The target is ferredoxin from Mycobacterium tuberculosis: TYVIGSECVDVMDKSCVQECPVDCIYEGARMLYINPDECVDCGACKPACRVEAIYWEGDLPDDQHQHLGDNAAFFHQVLPGRVAPLGSPGGAAAVGPIGVDTPLVAAIPVECP

The starting design is a minibinder of 85 residues: SLEILERLRKMNLSEFEKFYSTLSERELRNIALLLVREAVRKGKMKLPPHMSPEYHADMIMYNIKNGMTAEDVYRMIMKFLKLIQ

In silico complex, binder last:
Amino acid sequence: TYVIGSECVDVMDKSCVQECPVDCIYEGARMLYINPDECVDCGACKPACRVEAIYWEGDLPDDQHQHLGDNAAFFHQVLPGRVAPLGSPGGAAAVGPIGVDTPLVAAIPVECP
Amino acid sequence: SLEILERLRKMNLSEFEKFYSTLSERELRNIALLLVREAVRKGKMKLPPHMSPEYHADMIMYNIKNGMTAEDVYRMIMKFLKLIQ
């Protein structure tokens, strides 16, 4: 699977979304999340990201490894304020913006000057 | 050509690893192209206007050559086959 890392937090460039041929990139509140069960490993999203936040799972930097599990948790765990996991909806367009983040991402400090 | 997809669908990882060791780059690319074309034909993949199925297959081949193990390729193929079932 491809994985979106911390460079996306509070940026949400979204250029990657239109490049995903299976529409497996979903919108949280502070970042985007790739569904690892829907991703077909094509790599089209990676060059589109203007902040270079997207990595193939085998190439994740050491400081980004938490996002491998966290991108998956977005779909497999019950997110704050919801009653069931998202699972694999079959495309982000079918569900629209989710509007919440995983606990890991929500805990990341908001950077301000 | 669809016969290869049905053969692949029936393979476990161990069977795939043996099959994979016999493939040329060209044969693997042809499988990737077939998977992309079937997914597009069934409406399960939508390629951007600047990206042909052939270009997409070449991207897949680039990714395979840049770090994917046989197990990684197997899991990618199984995700494609689930998509186009």

The site lies largely on target loops, including Pro21 and the stretch from Cys39 to Ala44, which contains the acidic Asp41. A target helix adds Glu19, and strands add the aromatic Tyr2 and Trp56. The binder meets this surface with its fourth and fifth helices and nearby loops. All structures and binding changes described here are computational predictions, not experimental observations.

What happens when we change Met68 to Arg, in the loop between those binder helices? The design ranks far higher. Methionine rests against the target's Trp56, and arginine keeps that contact while adding a hydrogen bond to the target's Tyr2, which the binder's Asn63 releases. Arginine's flat, polar tip plausibly suits this aromatic patch. This design becomes the running best.

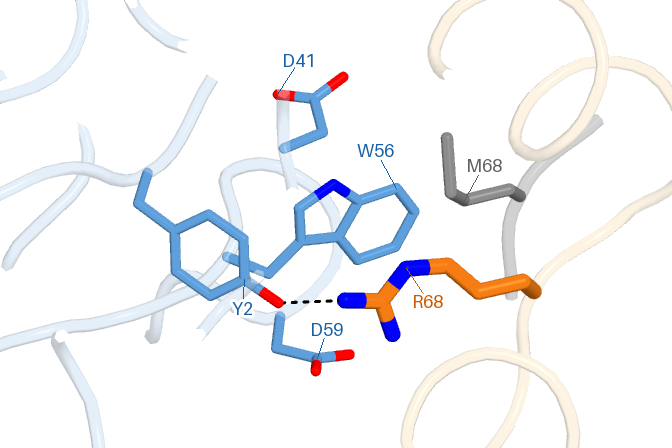
Met68 to Arg is shown with the old side chain in gray, the new one in orange, and the target's Tyr2, Asp41, Trp56 and Asp59 in blue. Here and below, any dashes link polar atoms that lie close in one sampled model; only those that persist from model to model count as bonds in the text.

What about Lys46 to Ile with Pro48 to His, in the loop before the fourth helix? Predicted binding is weaker. Position 46 keeps its backbone hydrogen bond to the target's Pro21, but histidine only grazes the target's Gln18 and Glu19, where proline sat against Glu19. The binder's His50 also loses its hydrogen bond to Glu19. Proline may help shape this loop, though the trial cannot separate the substitutions.

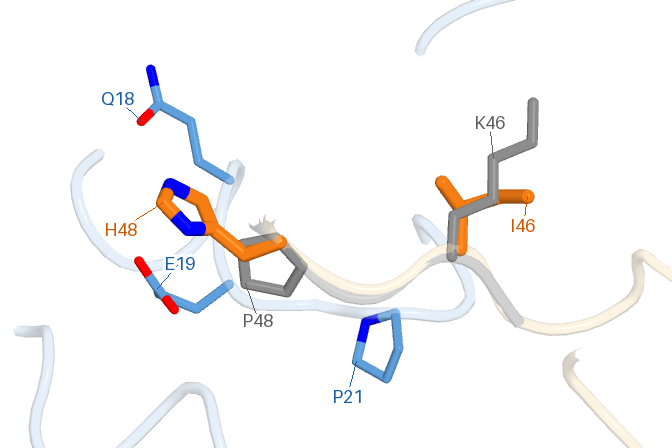
Pro48 to His and Lys46 to Ile appear beside the target's Gln18, Glu19 and Pro21.

How does the binder fare with Ser21 to Ala in its second helix and Met51 to Arg in a loop? It ranks higher, and both substitutions are carried forward. Binder position 21 has no lasting target contact in either form. Met51 only brushes the target's Glu19 and Ala44, whereas arginine forms a salt bridge with Glu19, making charge pairing the likelier explanation.

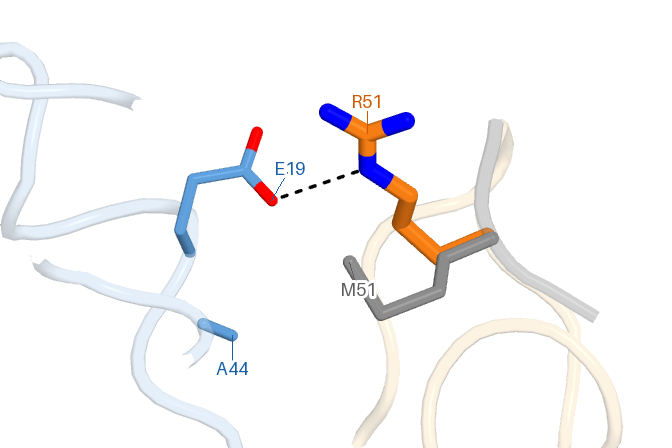
Met51 to Arg is shown with the target's Glu19 and Ala44.

Suppose that loop takes aromatic rings, Lys44 to Phe and Lys46 to Phe? The pair is predicted to be harmful. Position 44 still only skims the target's Pro21 and Val22, and position 46 keeps its backbone bond to Pro21. The rings find no new partner, but the contacts do not explain the decline.

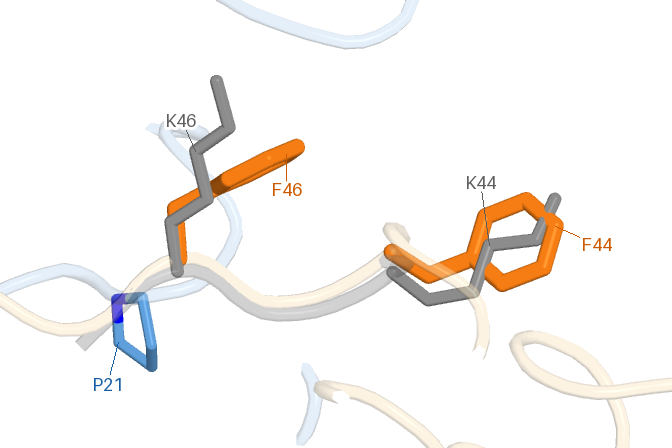
Lys46 to Phe and Lys44 to Phe are drawn near the target's Pro21.

What follows from Arg68 to Phe together with Lys79 to His, in the binder's fifth helix? The modelled interaction gets much weaker. Phenylalanine lies against the target's Trp56 and Asp41 but gives up the bond to Tyr2. Histidine bonds to the backbone of the target's Cys39, yet loses lysine's salt bridge to Asp41 and its contact with Val40. Removing positive charge beside an acid is a plausible cause, though either substitution could be responsible on this evidence.

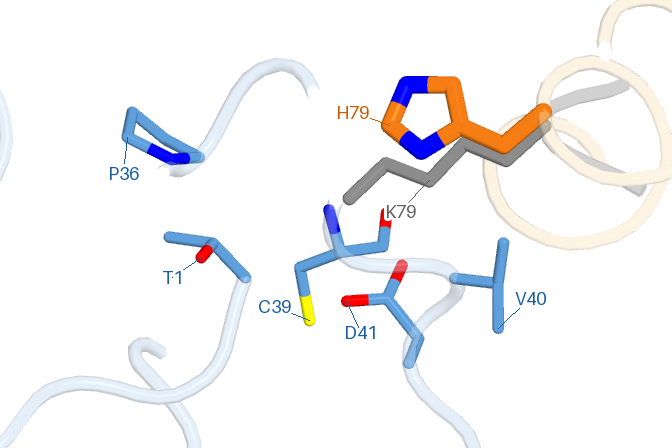
Lys79 to His is shown among the target's Pro36, Cys39, Val40 and Asp41.

And His56 to Tyr in the fourth helix, with Met76 to Gln in the fifth? Predicted binding is stronger, and both join the running best. Where histidine touches only the target's Pro21, tyrosine also covers Cys42 and Ala44 and hydrogen bonds to the Glu19 backbone. Glutamine retains methionine's contact with the target's Asp41 and adds bonds to the backbone of Val40 and Asp41. Both offer polar groups to exposed backbone, so we cannot yet divide the credit.

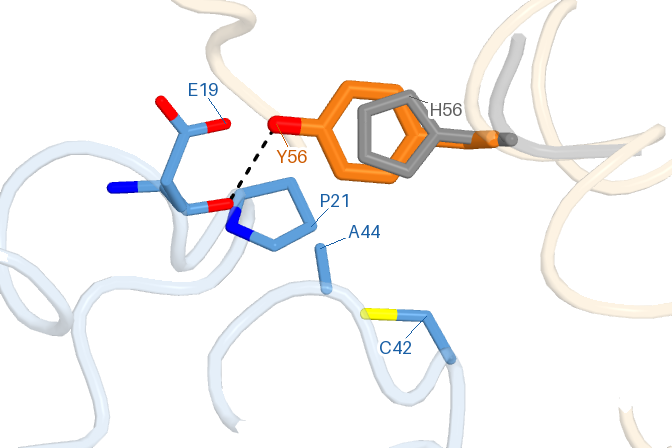
His56 to Tyr appears with the target's Glu19, Pro21, Cys42 and Ala44.

What would you expect from Ser14 to Lys in the second helix, alongside Arg51 to Met? The design ranks far lower. Position 14 stays out of the interface, while methionine gives up the salt bridge to the target's Glu19. The binder's His50 and Tyr56 lose their hydrogen bonds to that residue too, suggesting that Arg51 steadies a wider network.

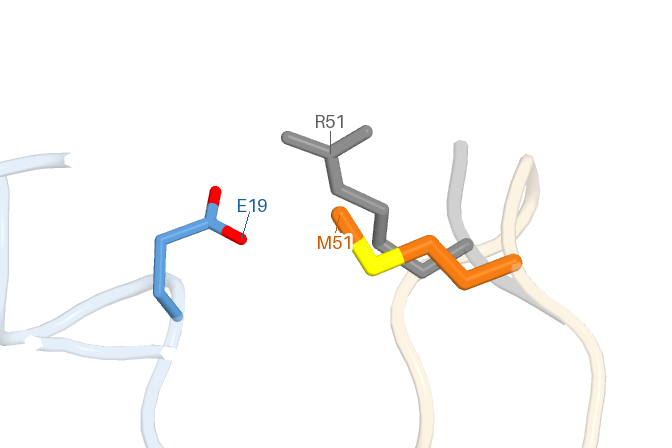
Arg51 to Met is drawn beside the target's Glu19.

What does Arg68 to Phe do by itself? It is predicted to be harmless, with no clear gain, so arginine stays. The bond to the target's Tyr2 goes, but the ring's contacts with Trp56 and Asp41 apparently compensate. This points to Lys79 to His as the main cost in the earlier pair, although the running best has changed since then.

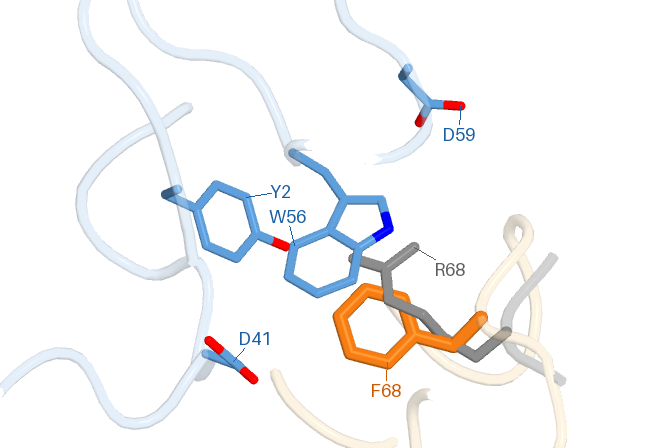
Arg68 to Phe is shown with the target's Tyr2, Asp41, Trp56 and Asp59.

How about Tyr55 to Asp in the fourth helix, combined with Lys79 to Tyr? Predicted binding is much weaker. Tyrosine at 79 only brushes the target's Pro36 and Cys39, abandoning lysine's salt bridge to Asp41 and its bond to the Cys39 backbone. Aspartate at 55 loses a faint contact with the target's Glu19 and Ala44. Both substitutions make the binder more negative, which probably suits this acidic site poorly.

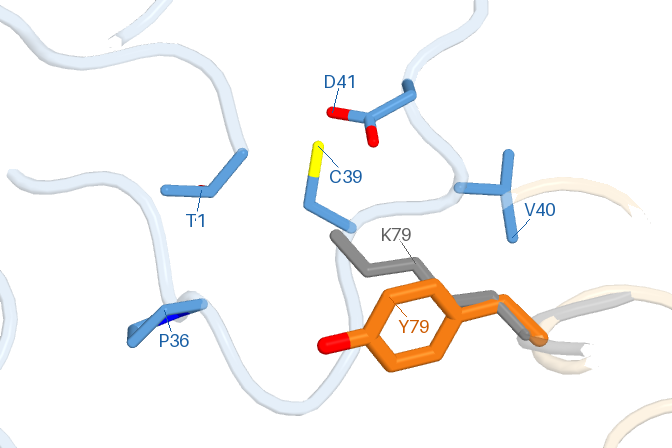
Lys79 to Tyr appears near the target's Pro36, Cys39, Val40 and Asp41.

Where do the loop substitutions Lys44 to Met and Met45 to Ile leave the design? It ranks about the same, and neither is kept. Isoleucine sits against the target's Pro21 and Val22 just as methionine does, and position 44 remains marginal. This small nonpolar patch seems to accept either hydrophobic shape.

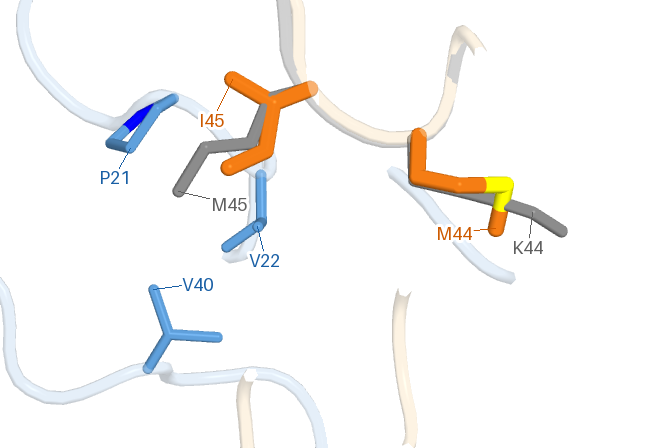
Met45 to Ile and Lys44 to Met are shown with the target's Pro21, Val22 and Val40.

What if we change the binder's His50 to Lys and Tyr55 to Met? The modelled interaction gets weaker. Histidine's hydrogen bond to the target's Glu19 disappears, as does tyrosine's light touch, and neither replacement holds a steady contact. A positive charge evidently does not guarantee a salt bridge; placement probably matters too.

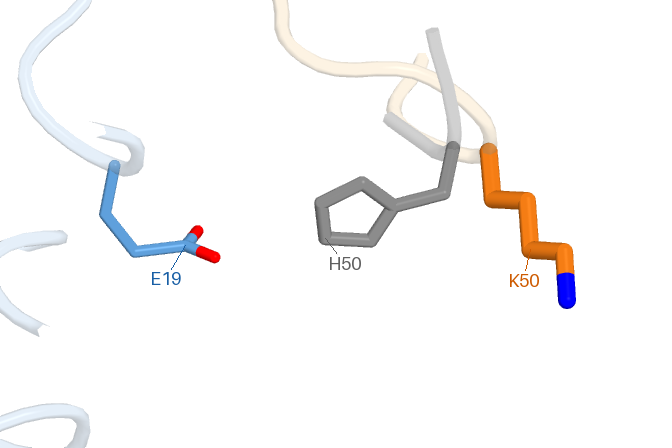
His50 to Lys is drawn with the target's Glu19.

How does Arg68 to Thr compare with the running best? It ranks lower. Threonine keeps neither arginine's bond to the target's Tyr2 nor its contact with Trp56, and the binder's Asn63 also lets go of Tyr2. Threonine is probably too short to cover a patch that arginine and phenylalanine both reach.

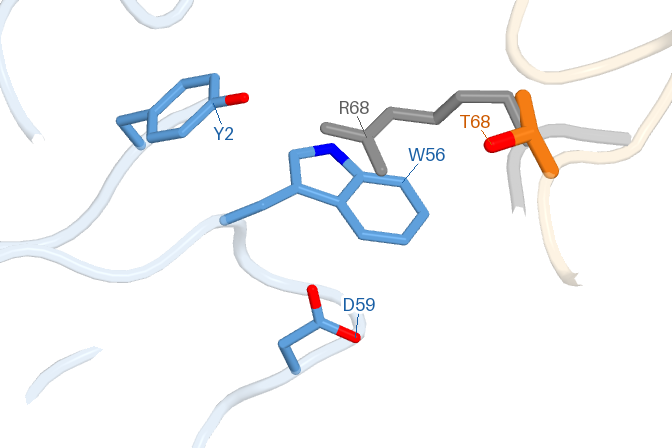
Arg68 to Thr appears with the target's Tyr2, Trp56 and Asp59.

What comes of Met59 to Leu, in the fourth helix? Predicted binding is essentially unchanged, and methionine stays. Both side chains lie over the target's Gly43 and Ala44, small residues that appear to leave room for a straight or a branched nonpolar partner.

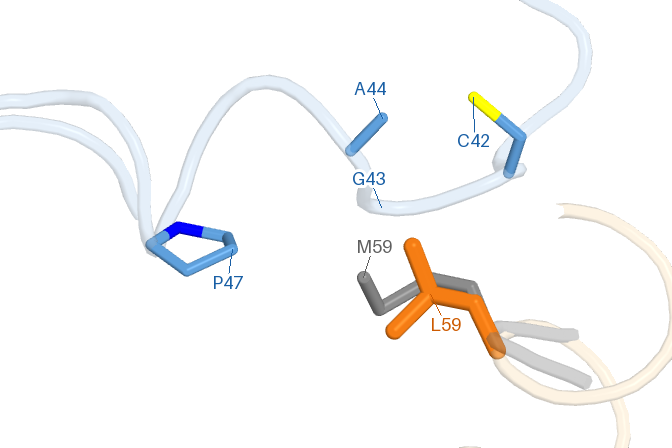
Met59 to Leu is shown against the target's Cys42, Gly43, Ala44 and Pro47.

What is the effect of Arg51 to Pro with Gln76 to Met? Together they are predicted to be very harmful. Proline loses the salt bridge to the target's Glu19, and the binder's Tyr56 loses its hold on the Glu19 backbone and on Cys42. Methionine still touches the target's Asp41 but cannot make glutamine's backbone bonds. Either set of losses could matter.

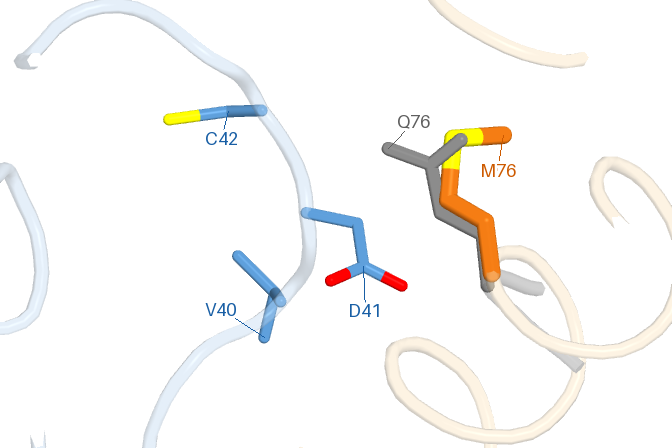
Gln76 to Met, one of this trial's substitutions, is drawn with the target's Val40, Asp41 and Cys42.

And if the pair is Arg68 to Leu and Gln76 to Ile? The design ranks lower. Leucine stays against the target's Trp56 and isoleucine against Asp41, but the hydrogen bonds from both positions vanish. Since phenylalanine manages at 68 without a hydrogen bond, leucine may lack the necessary breadth, though isoleucine could also contribute.

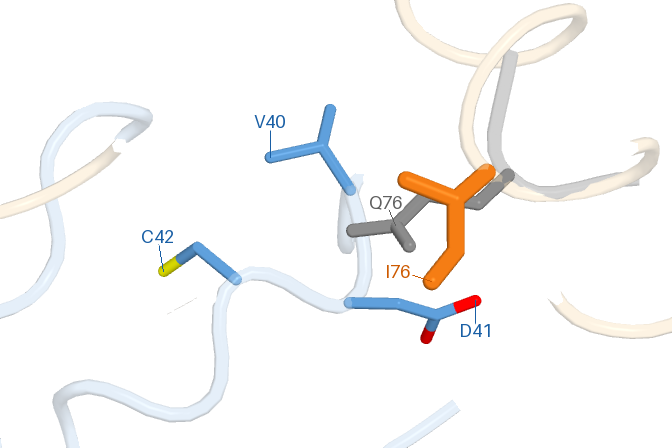
Gln76 to Ile appears beside the target's Val40, Asp41 and Cys42.

What does Gln76 to Met do alone? The design ranks about level with the running best, which keeps glutamine. Contact with the target's Asp41 survives, while the bonds to the Val40 and Asp41 backbone go at little apparent cost. We can infer that Arg51 to Pro drove the large drop in its trial, and that His56 to Tyr supplied most of the gain in its own.

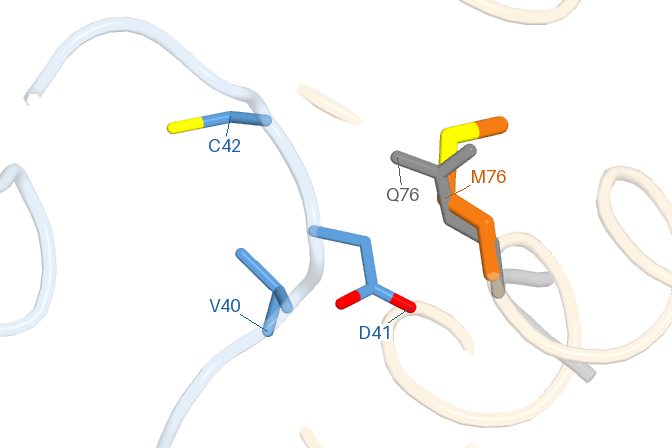
Gln76 to Met is shown with the target's Val40, Asp41 and Cys42.

The best design overall comes from the sixth trial and carries Ser21 to Ala, Met51 to Arg, His56 to Tyr, Met68 to Arg and Met76 to Gln. It ranks far higher than the start, and its interface is predicted with confidence.

Its sequence is: SLEILERLRKMNLSEFEKFYATLSERELRNIALLLVREAVRKGKMKLPPHRSPEYYADMIMYNIKNGRTAEDVYRQIMKFLKLIQ

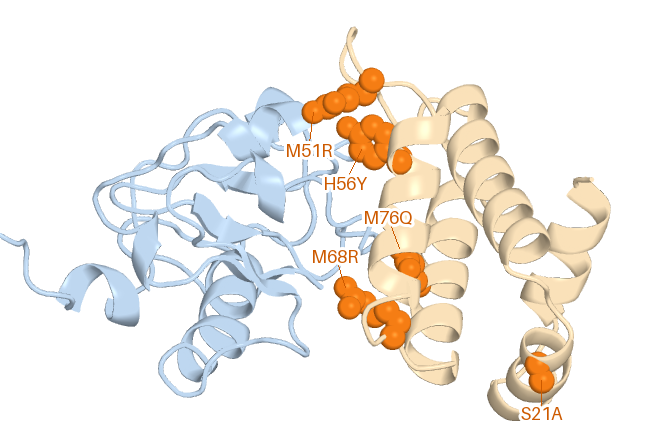
The whole final complex shows the target in pale blue and the binder in pale orange, with side chains that differ from the start as orange spheres.

So what does this target want from a binder? The predictions favor well-placed positive charges, with the binder's Arg51 meeting the target's Glu19 and the binder's Lys79 meeting Asp41. They favor tyrosine at binder position 56, spanning the target's Pro21, Cys42 and Ala44 while bonding to backbone. At 68 they favor a large side chain with a flat face, arginine or phenylalanine, against the target's Trp56. There is more freedom elsewhere in the binder: methionine or isoleucine at 45, methionine or leucine at 59, and glutamine or methionine at 76.

The predictions argue against giving up either salt bridge or placing a short side chain at 68. With less certainty, because those substitutions come in pairs, they also discourage replacing the binder's Pro48 or His50, or putting aromatic rings at 44 and 46.